Mutating an antibody Fv against bacterial glycine cleavage system H protein

Target: MSEVPQNRNYLSSHEWAMPEDDHIVVGITEFAASELGELVYIELPEIGSEVHFDQQFGEIESVKAVSALNSPINGTVVEINSALVESQEAISETPYDDGWMMKIKPAEDSGMDNLLSPQDYESQLSE

Starting Fv: VH: QVQLVQSGAEVKKPGASVKVSCKAFGYTFTKYPIHWVRQAPGQGLEWVGWIDPSRGKTNYAQKFQGRVTMTRDTSISTAYMELSRLRSDDTAVYYCARAEMFGTNLGIWGQGTMVTVSS VL: DIQMTQSPSSVSASVGDRVTIACRASESIDNDLNWYQQRPGKAPQLLIYAASSLQSGVPSRFSGSGSGTDFTLTINSLQPEDFATYYCQQVLIVPLTFGGGTKLEIK

In silico complex, binder last:
């Protein structure tokens, strides 16, 4: 497993949140993608919808499993990676780059301070 | 304490239906899939399918397509498996089990529900 | 569907013995294999995931090995509480099929 990126923060359920200008970019980690295996389906929210800290924003399915996608922050969806609806390969191949899922305009109380540091998330993976 | 508690034993006649419940405790029910696995007396384990409690999406082994229905009630953190048109070879212990997020490792199991189908 | 074949169907051994149990998949499943222990009258318990990773709380005398189509569960220094039936399960693709089981009897 590659090292966990140091420029973002994490939910214990393996979603990441990366600040980018005045937005926050969201995706899932390499660990989560590897646990799912071959992906076949993703459901992303509509632009303009609200997302809430630790609540489901979408769904991802592989040839063997299904999982909820939980939002790492409170805010409003301003962009989605619509290419993922047609092909999920970027999530598996480049989960921290082209595998991004949504961009959020954070609420004033975004919950960003409640996220795990890269070090704390990496410690979670080391059992 | 994370646990799954199932409904009690059932005795049914051929042709009837049975609905087994599986109540979750100690965790956020909608974040983890529930799998159903059965075991006929003296036999091995047989995977029946899974349900995603958040949106109710299901996947059934082809052997049970058309006879099994998995549902859930998120307000009471309970999953259900209903098996219809029962026959004697459906006699088994039915287990629910929780998978890990993003995975299929079944680390938490219910106690099992014996379903007996006899004329 | 991927068929999982376990051998032997049963084995008798003494406390302190080393026991190995085999599981073969009908096609490659990489390392997507779990092992479960089921004591009489109890629900199964996860022992090993990803072919060789030990579940938390499982004694170190249990180990798993293999990849592709051929897998082995090994119990070093068999204990009385290891009397149980052991199942492998492929977790590459639905349906997530189990092997037929191996019953371990203590002599």
């Amino acid at each position: 497993m590659s090292e966990v990126p140091q420029n973002r923060n994490y939910l214990s359920s393996h979603e990441w949140a990366m600040p980018e200008d005045d937005h926050i970019v969201v995706g899932i980690t390499e660990f989560a993608a590897s646990e799912l295996g071959e992906l076949v389906y993703i459901e992303l929210p509509e632009i303009g919808s609200e997302v809430h800290f630790d609540q489901q924003f979408g769904e991802i399915e592989s040839v063997k499993a299904v999982s909820a996608l939980n939002s790492p922050i409170n805010g409003t969806v301003v962009e989605i990676n619509s290419a993922l609806v047609e092909s999920q390969e970027a999530i598996s191949e480049t989960p921290y780059d082209d595998g991004w899922m949504m961009k959020i305009k954070p609420a004033e109380d975004s919950g960003m301070d409640n996220l795990l540091s890269p070090q704390d998330y990496e410690s979670q993976l080391s059992e | 304490q994370v646990q799954l508690v199932q409904s009690g034993a059932e005795v049914k006649k051929p042709g009837a239906s049975v609905k087994v419940s599986c109540k979750a405790f100690g965790y956020t029910f909608t974040k983890y899939p529930i799998h159903w696995v059965r075991q006929a007396p003296g036999q091995g384990l047989e995977w029946v399918g899974w349900i995603d409690p958040s949106r109710g999406k299901t996947n059934y082994a082809q052997k049970f397509q058309g006879r099994v229905t998995m549902t859930r009630d998120t307000s009471i953190s309970t999953a259900y498996m209903e098996l219809s048109r029962l026959r004697s070879d459906d006699t088994a212990v039915y287990y629910c089990a929780r998978a890990e997020m993003f995975g299929t490792n079944l680390g938490i199991w219910g106690q099992g529900t014996m379903v007996t189908v006899s004329s | 569907d991927i068929q999982m074949t376990q051998s032997p169907s049963s084995v008798s051994a003494s406390v302190g013995d080393r026991v190995t149990i085999a599981c073969r998949a009908s096609e490659s499943i990489d390392n997507d294999l779990n092992w479960y222990q089921q004591r009489p009258g109890k629900a199964p318990q996860l022992l090993i995931y990803a072919a060789s990773s030990l579940q938390s709380g499982v004694p170190s005398r249990f180990s798993g090995s293999g990849s592709g189509t051929d897998f082995t569960l090994t119990i070093n220094s068999l204990q009385p509480e290891d009397f149980a039936t052991y199942y492998c399960q492929q977790v590459l693709i639905v349906p997530l099929t189990f092997g037929g089981g191996t019953k371990l009897e203590i002599k």

The site on the H protein combined a largely hydrophobic pocket, between a helix and neighbouring strands, with a charged surface beside it. Heavy-chain CDR3 reached into the pocket, heavy-chain CDR2 faced target Glu43, Glu59 and Glu61, and the light chain met target Val63 and Lys64. Residues are numbered sequentially along each chain, without an antibody scheme.

All structures and binding effects here were computed, and none was measured. Each step was compared with its parent, the best design up to that point.

Step 1. The first mutation put tryptophan in place of heavy-chain Phe102, which sat in the pocket among target His14, Ile28, Ala32, Leu36, Ile60, Ser67 and Leu69. Adding it was predicted to make binding far weaker, and the parent stayed. The variant could not be placed reliably on the target, perhaps because the indole was too large for the pocket.

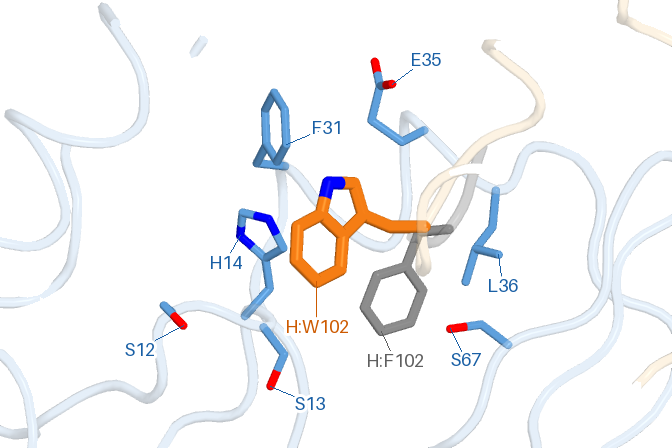
Tryptophan (orange) in place of heavy-chain Phe102 (gray), with target residues including His14, Phe31 and Leu36 (blue). These views use one predicted model apiece and draw its polar contacts as dashes; the discussion ignores those that don't recur across predictions.

Step 2. The light chain took threonine in place of Val91 and isoleucine in place of Leu96. The valine's backbone hydrogen-bonded to target Lys64, which the leucine only grazed. Following these mutations, predicted binding was severely impaired, and both were dropped. No trustworthy complex emerged to show which was responsible.

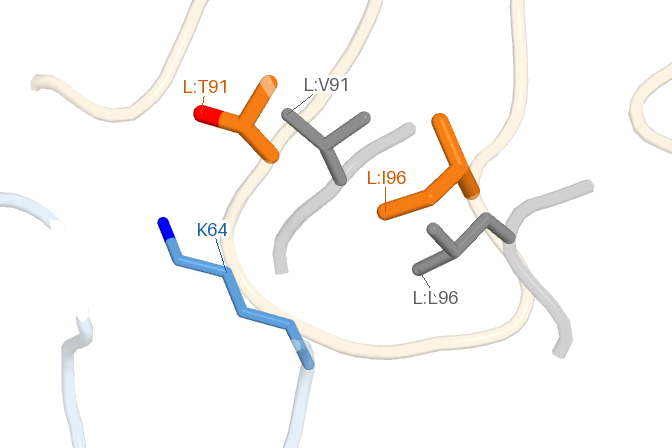
Threonine and isoleucine in place of light-chain Val91 and Leu96, with target Lys64.

Step 3. Glutamate went in place of light-chain Asp32, which formed a salt bridge with target Lys64, and threonine in place of light-chain Val94, which lay against that lysine and shared a backbone hydrogen bond with target Val63. The calculation suggested better binding, and this became the parent. Those contacts persisted, and the threonine added a hydrogen bond to the backbone of target Val63. A hydroxyl on a valine-shaped side chain was a plausible source of the gain, though this step alone could not separate the mutations.

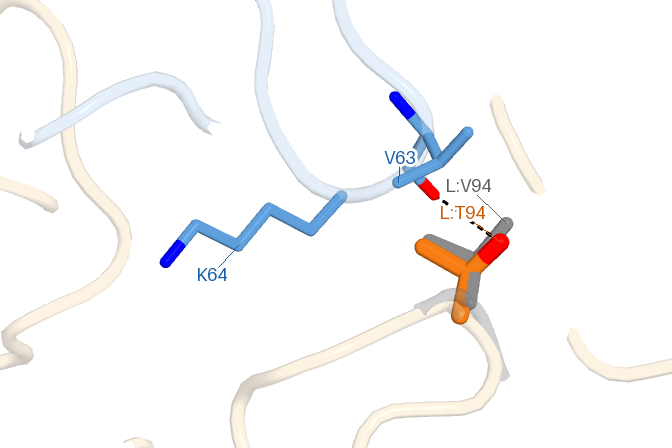
Threonine in place of light-chain Val94, with target Val63 and Lys64.

Step 4. Glutamate was put in place of both heavy-chain Phe102, in the pocket, and light-chain Thr94, against target Val63 and Lys64. The pair was expected to make binding much weaker and was not kept. The pose was uncertain. Burying a carboxylate among hydrophobic side chains was probably costly, but the light-chain mutation may have contributed.

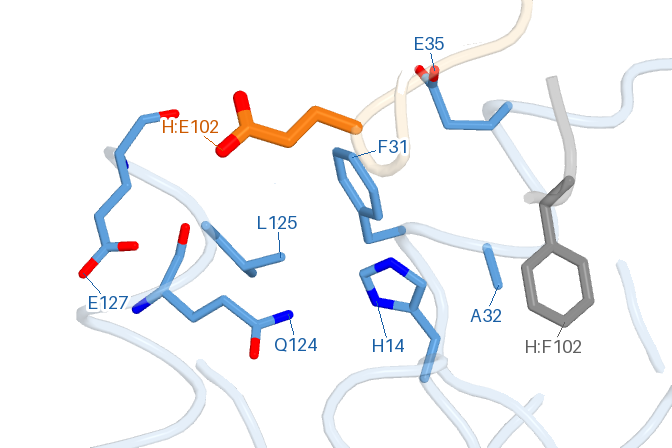
Glutamate in place of heavy-chain Phe102, overlaid on the parent's pose, with target His14, Ala32 and Glu35.

Step 5. Next came glycine in place of heavy-chain Phe102, whose ring filled the pocket while its backbone hydrogen-bonded to target Leu36 and Ser67. With this mutation, modelled binding was greatly impaired, so the parent stood. No convincing pose was found. Glycine presumably left the pocket empty and may have loosened the loop.

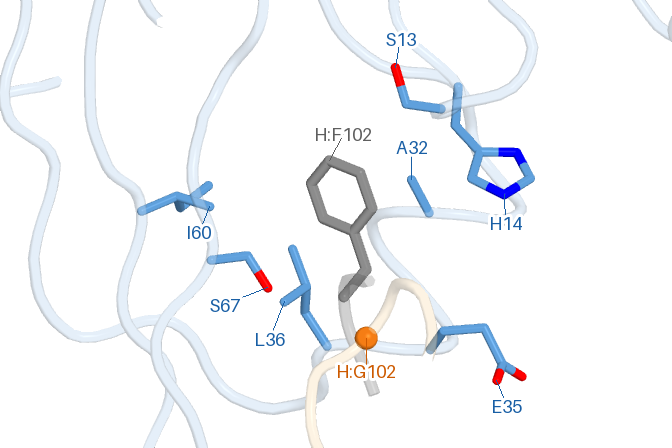
Glycine in place of heavy-chain Phe102, with target His14, Leu36 and Ile60.

Step 6. Isoleucine went in place of heavy-chain Met101, which rested on target Ser13. The prediction pointed to better binding, and the mutation was carried forward. Isoleucine touched the same serine, while heavy-chain Phe102 lost contact with target Ile28, so the contacts did not explain the gain. A stiffer, beta-branched residue may have steadied the loop.

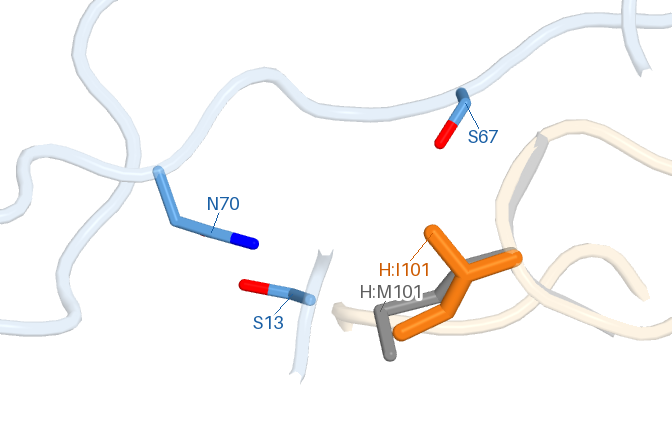
Isoleucine in place of heavy-chain Met101, with target Ser13, Ser67 and Asn70.

Step 7. Leucine in place of the pocket residue, heavy-chain Phe102, came with threonine in place of light-chain Leu92, which brushed target Val63 and Lys64. Adding them was predicted to weaken binding greatly, and neither was retained. The new leucine reached target His14, Ala32 and Leu36 but no longer Ile60, Ser67 or Leu69, and the backbone bond to target Leu36 disappeared. The threonine stayed peripheral, although light-chain Val91 lost its bond to target Lys64. An underfilled pocket seemed the likeliest cause, without excluding a light-chain effect.

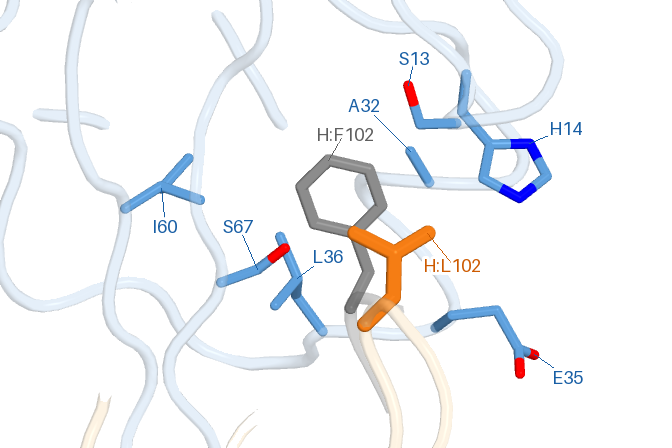
Leucine in place of heavy-chain Phe102, with target His14, Ala32, Leu36 and Ile60.

Step 8. Asparagine was tried in place of heavy-chain Ser54, a hydrogen-bond partner of target Gln56. Following the mutation, the modelled complex showed impaired binding, and serine stayed. Asparagine kept the bond, but heavy-chain Arg55 lost its own hydrogen bond and packing with that glutamine, and heavy-chain Thr104 parted from target Ala65. The larger amide may have crowded the arginine.

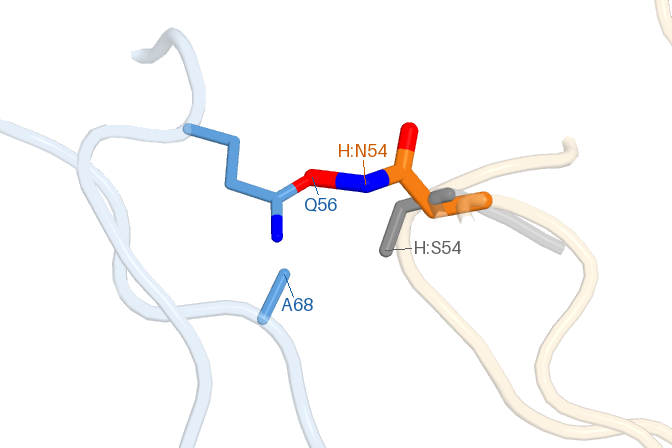
Asparagine in place of heavy-chain Ser54, with target Gln56 and Ala68.

Step 9. Aspartate returned in place of light-chain Glu32, which was paired with target Lys64. The calculation suggested essentially unchanged binding, and the parent kept glutamate. Either acid made the salt bridge, implying that light-chain Thr94 had supplied most of the gain in step 3.

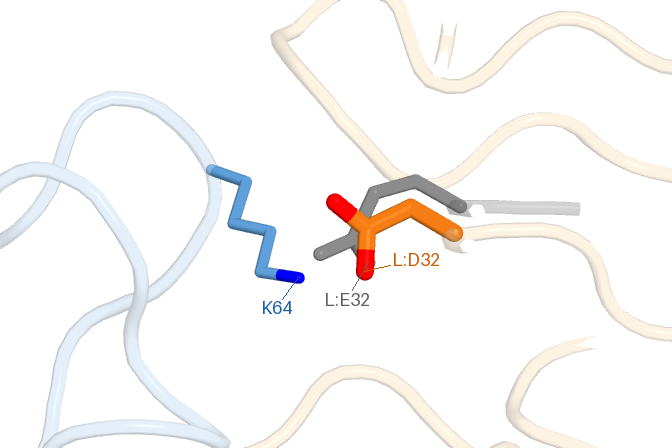
Aspartate in place of light-chain Glu32, with target Lys64.

Step 10. The heavy chain took histidine in place of Lys31, which formed a salt bridge with target Asp54, and valine in place of its pocket-filling Phe102. Together they were expected to make binding far weaker, and both were discarded. The model gave no dependable contacts. Valine was probably too short for the pocket, and a mostly neutral histidine a poor partner for aspartate, but their shares were unknown.

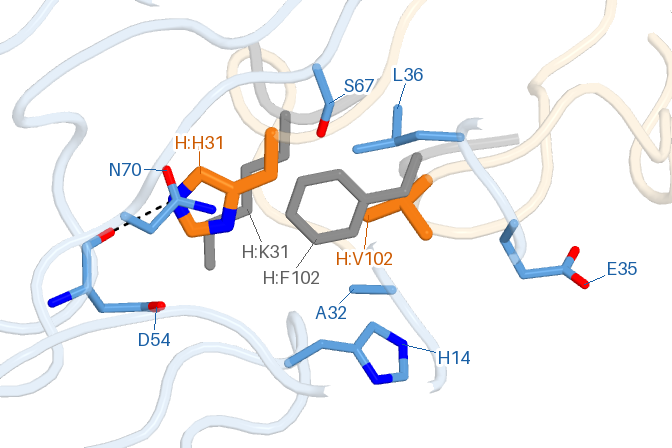
Histidine and valine in place of heavy-chain Lys31 and Phe102, with target Asp54, His14 and Leu36.

Step 11. Methionine went in place of heavy-chain Trp50, and lysine in place of heavy-chain Asp52. The tryptophan lay against target Glu61, Ala65 and Val66 and hydrogen-bonded to the backbone of target Lys64; the aspartate touched target Val66, close to the like charge of target Glu59. After these mutations, computed binding was badly impaired, and the parent remained. The Fv found no well-defined position. Losing the indole's surface and hydrogen bond may have outweighed any charge benefit, or the lysine itself may have fitted poorly.

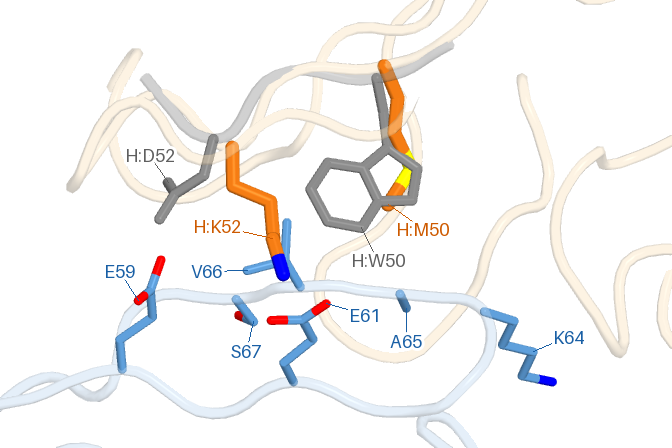
Methionine and lysine in place of heavy-chain Trp50 and Asp52, overlaid on the parent's pose, with target Glu59, Lys64 and Val66.

Step 12. Glycine in place of heavy-chain Pro53, which had no persistent target contact, accompanied alanine in place of heavy-chain Ser54, which hydrogen-bonded to target Gln56. The prediction indicated poorer binding, and the pair was dropped. Glycine likewise made no lasting contact, alanine only skimmed target Gln56 and Ala68, and heavy-chain Arg55 lost its bond to the glutamine. Either the missing bonds or a more flexible loop could have been responsible.

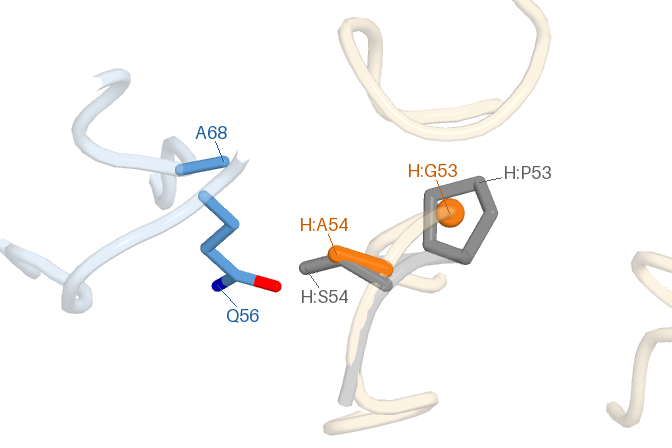
Glycine and alanine in place of heavy-chain Pro53 and Ser54, with target Gln56 and Ala68.

Step 13. Phenylalanine went in place of heavy-chain Asp52, beside target Glu59 and Val66, and isoleucine in place of heavy-chain Lys57, the salt-bridge partner of target Glu61. Adding both was predicted to make binding much weaker, leaving the parent unchanged. The ring met target Glu59, Val66, Ser67 and Ala68, but isoleucine scarcely reached the surface. Heavy-chain Arg55 traded target Gln56 for a salt bridge with target Glu59. The new contacts apparently could not repay losing the lysine's salt bridge and setting hydrophobic groups against an acidic patch.

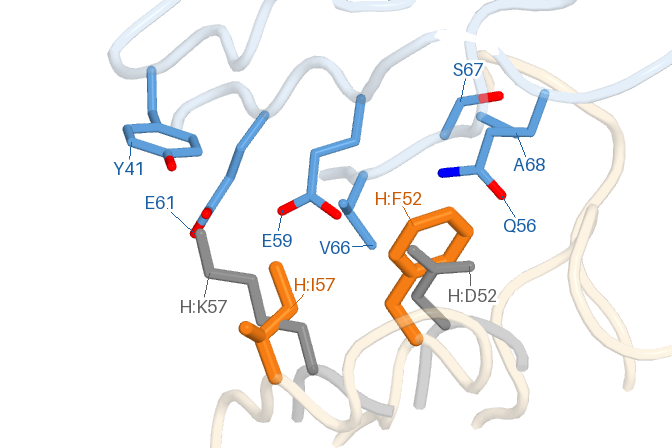
Phenylalanine and isoleucine in place of heavy-chain Asp52 and Lys57, with target Glu59, Glu61 and Val66.

Step 14. Glutamine went in place of heavy-chain Asp52, still beside target Glu59 and Val66, and isoleucine in place of light-chain Val91, whose backbone bonded to target Lys64. Following these mutations, the modelled complex showed improved binding and became the parent. Glutamine kept the packing without the like charge, and isoleucine kept the backbone bond. Heavy-chain Trp50, Lys57 and Ile101 gained contacts with target Lys64, Val66 and Ser67, respectively. Meanwhile heavy-chain Pro33 left target Val66, and heavy-chain Ser54 and Arg55 lost their hydrogen bonds to target Gln56. Relief of repulsion was a reasonable explanation, but neither mutation was tested alone.

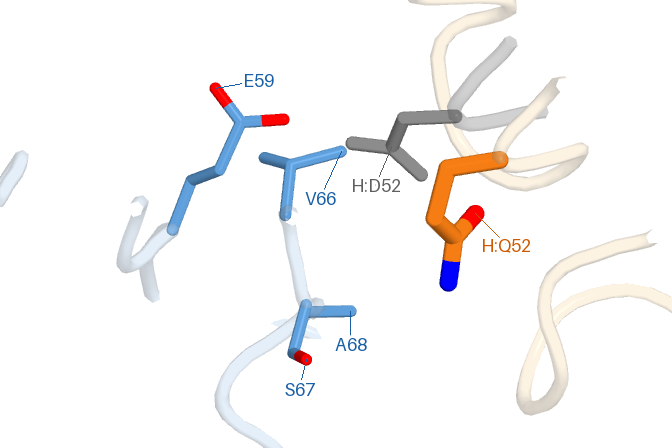
Glutamine in place of heavy-chain Asp52, with target Glu59 and Val66.

Step 15. Alanine was tried alone in place of heavy-chain Ser54, which now only grazed target Gln56 and Ala68. The calculation suggested about the same binding, and serine was retained. Alanine made equally faint contact. With its hydrogen bond already gone, the hydroxyl probably offered little in this parent.

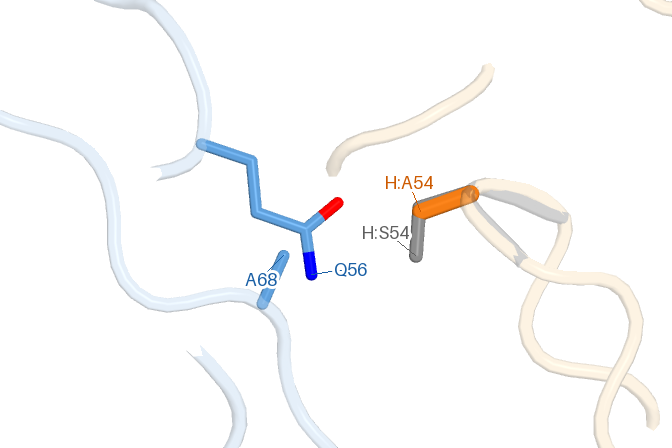
Alanine in place of heavy-chain Ser54, with target Gln56 and Ala68.

The best design came from step 14 and was predicted to bind far better than the start, with a confidently modelled interface. It carried heavy-chain Gln52 and Ile101 and light-chain Glu32, Ile91 and Thr94.

Final Fv: VH: QVQLVQSGAEVKKPGASVKVSCKAFGYTFTKYPIHWVRQAPGQGLEWVGWIQPSRGKTNYAQKFQGRVTMTRDTSISTAYMELSRLRSDDTAVYYCARAEIFGTNLGIWGQGTMVTVSS VL: DIQMTQSPSSVSASVGDRVTIACRASESIDNELNWYQQRPGKAPQLLIYAASSLQSGVPSRFSGSGSGTDFTLTINSLQPEDFATYYCQQILITPLTFGGGTKLEIK

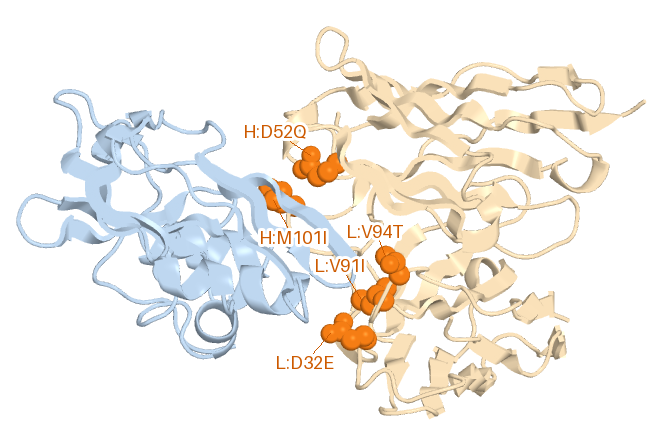
The final complex, with the target pale blue, the Fv pale orange and the side chains that differ from the start as orange spheres.

Above all, the predictions favored phenylalanine at heavy-chain 102, filling the pocket. Tryptophan and glycine each fared far worse, as did paired mutations containing leucine, valine or glutamate. Next door, isoleucine was preferred to methionine at heavy-chain 101. Around target Lys64, the favored arrangement had an acid of either length at light-chain 32, a backbone hydrogen bond from an aliphatic residue at light-chain 91, threonine at light-chain 94 and the indole of heavy-chain Trp50.

Opposite the target's acids, the favored design kept heavy-chain Lys31, Arg55 and Lys57 positive, with neutral, polar glutamine at heavy-chain 52 and a small residue at heavy-chain 54. The predictions argued against resizing or charging the pocket residue and, less certainly because those mutations came in pairs, against removing heavy-chain Trp50 or Pro53 or facing the acidic patch with hydrophobic side chains.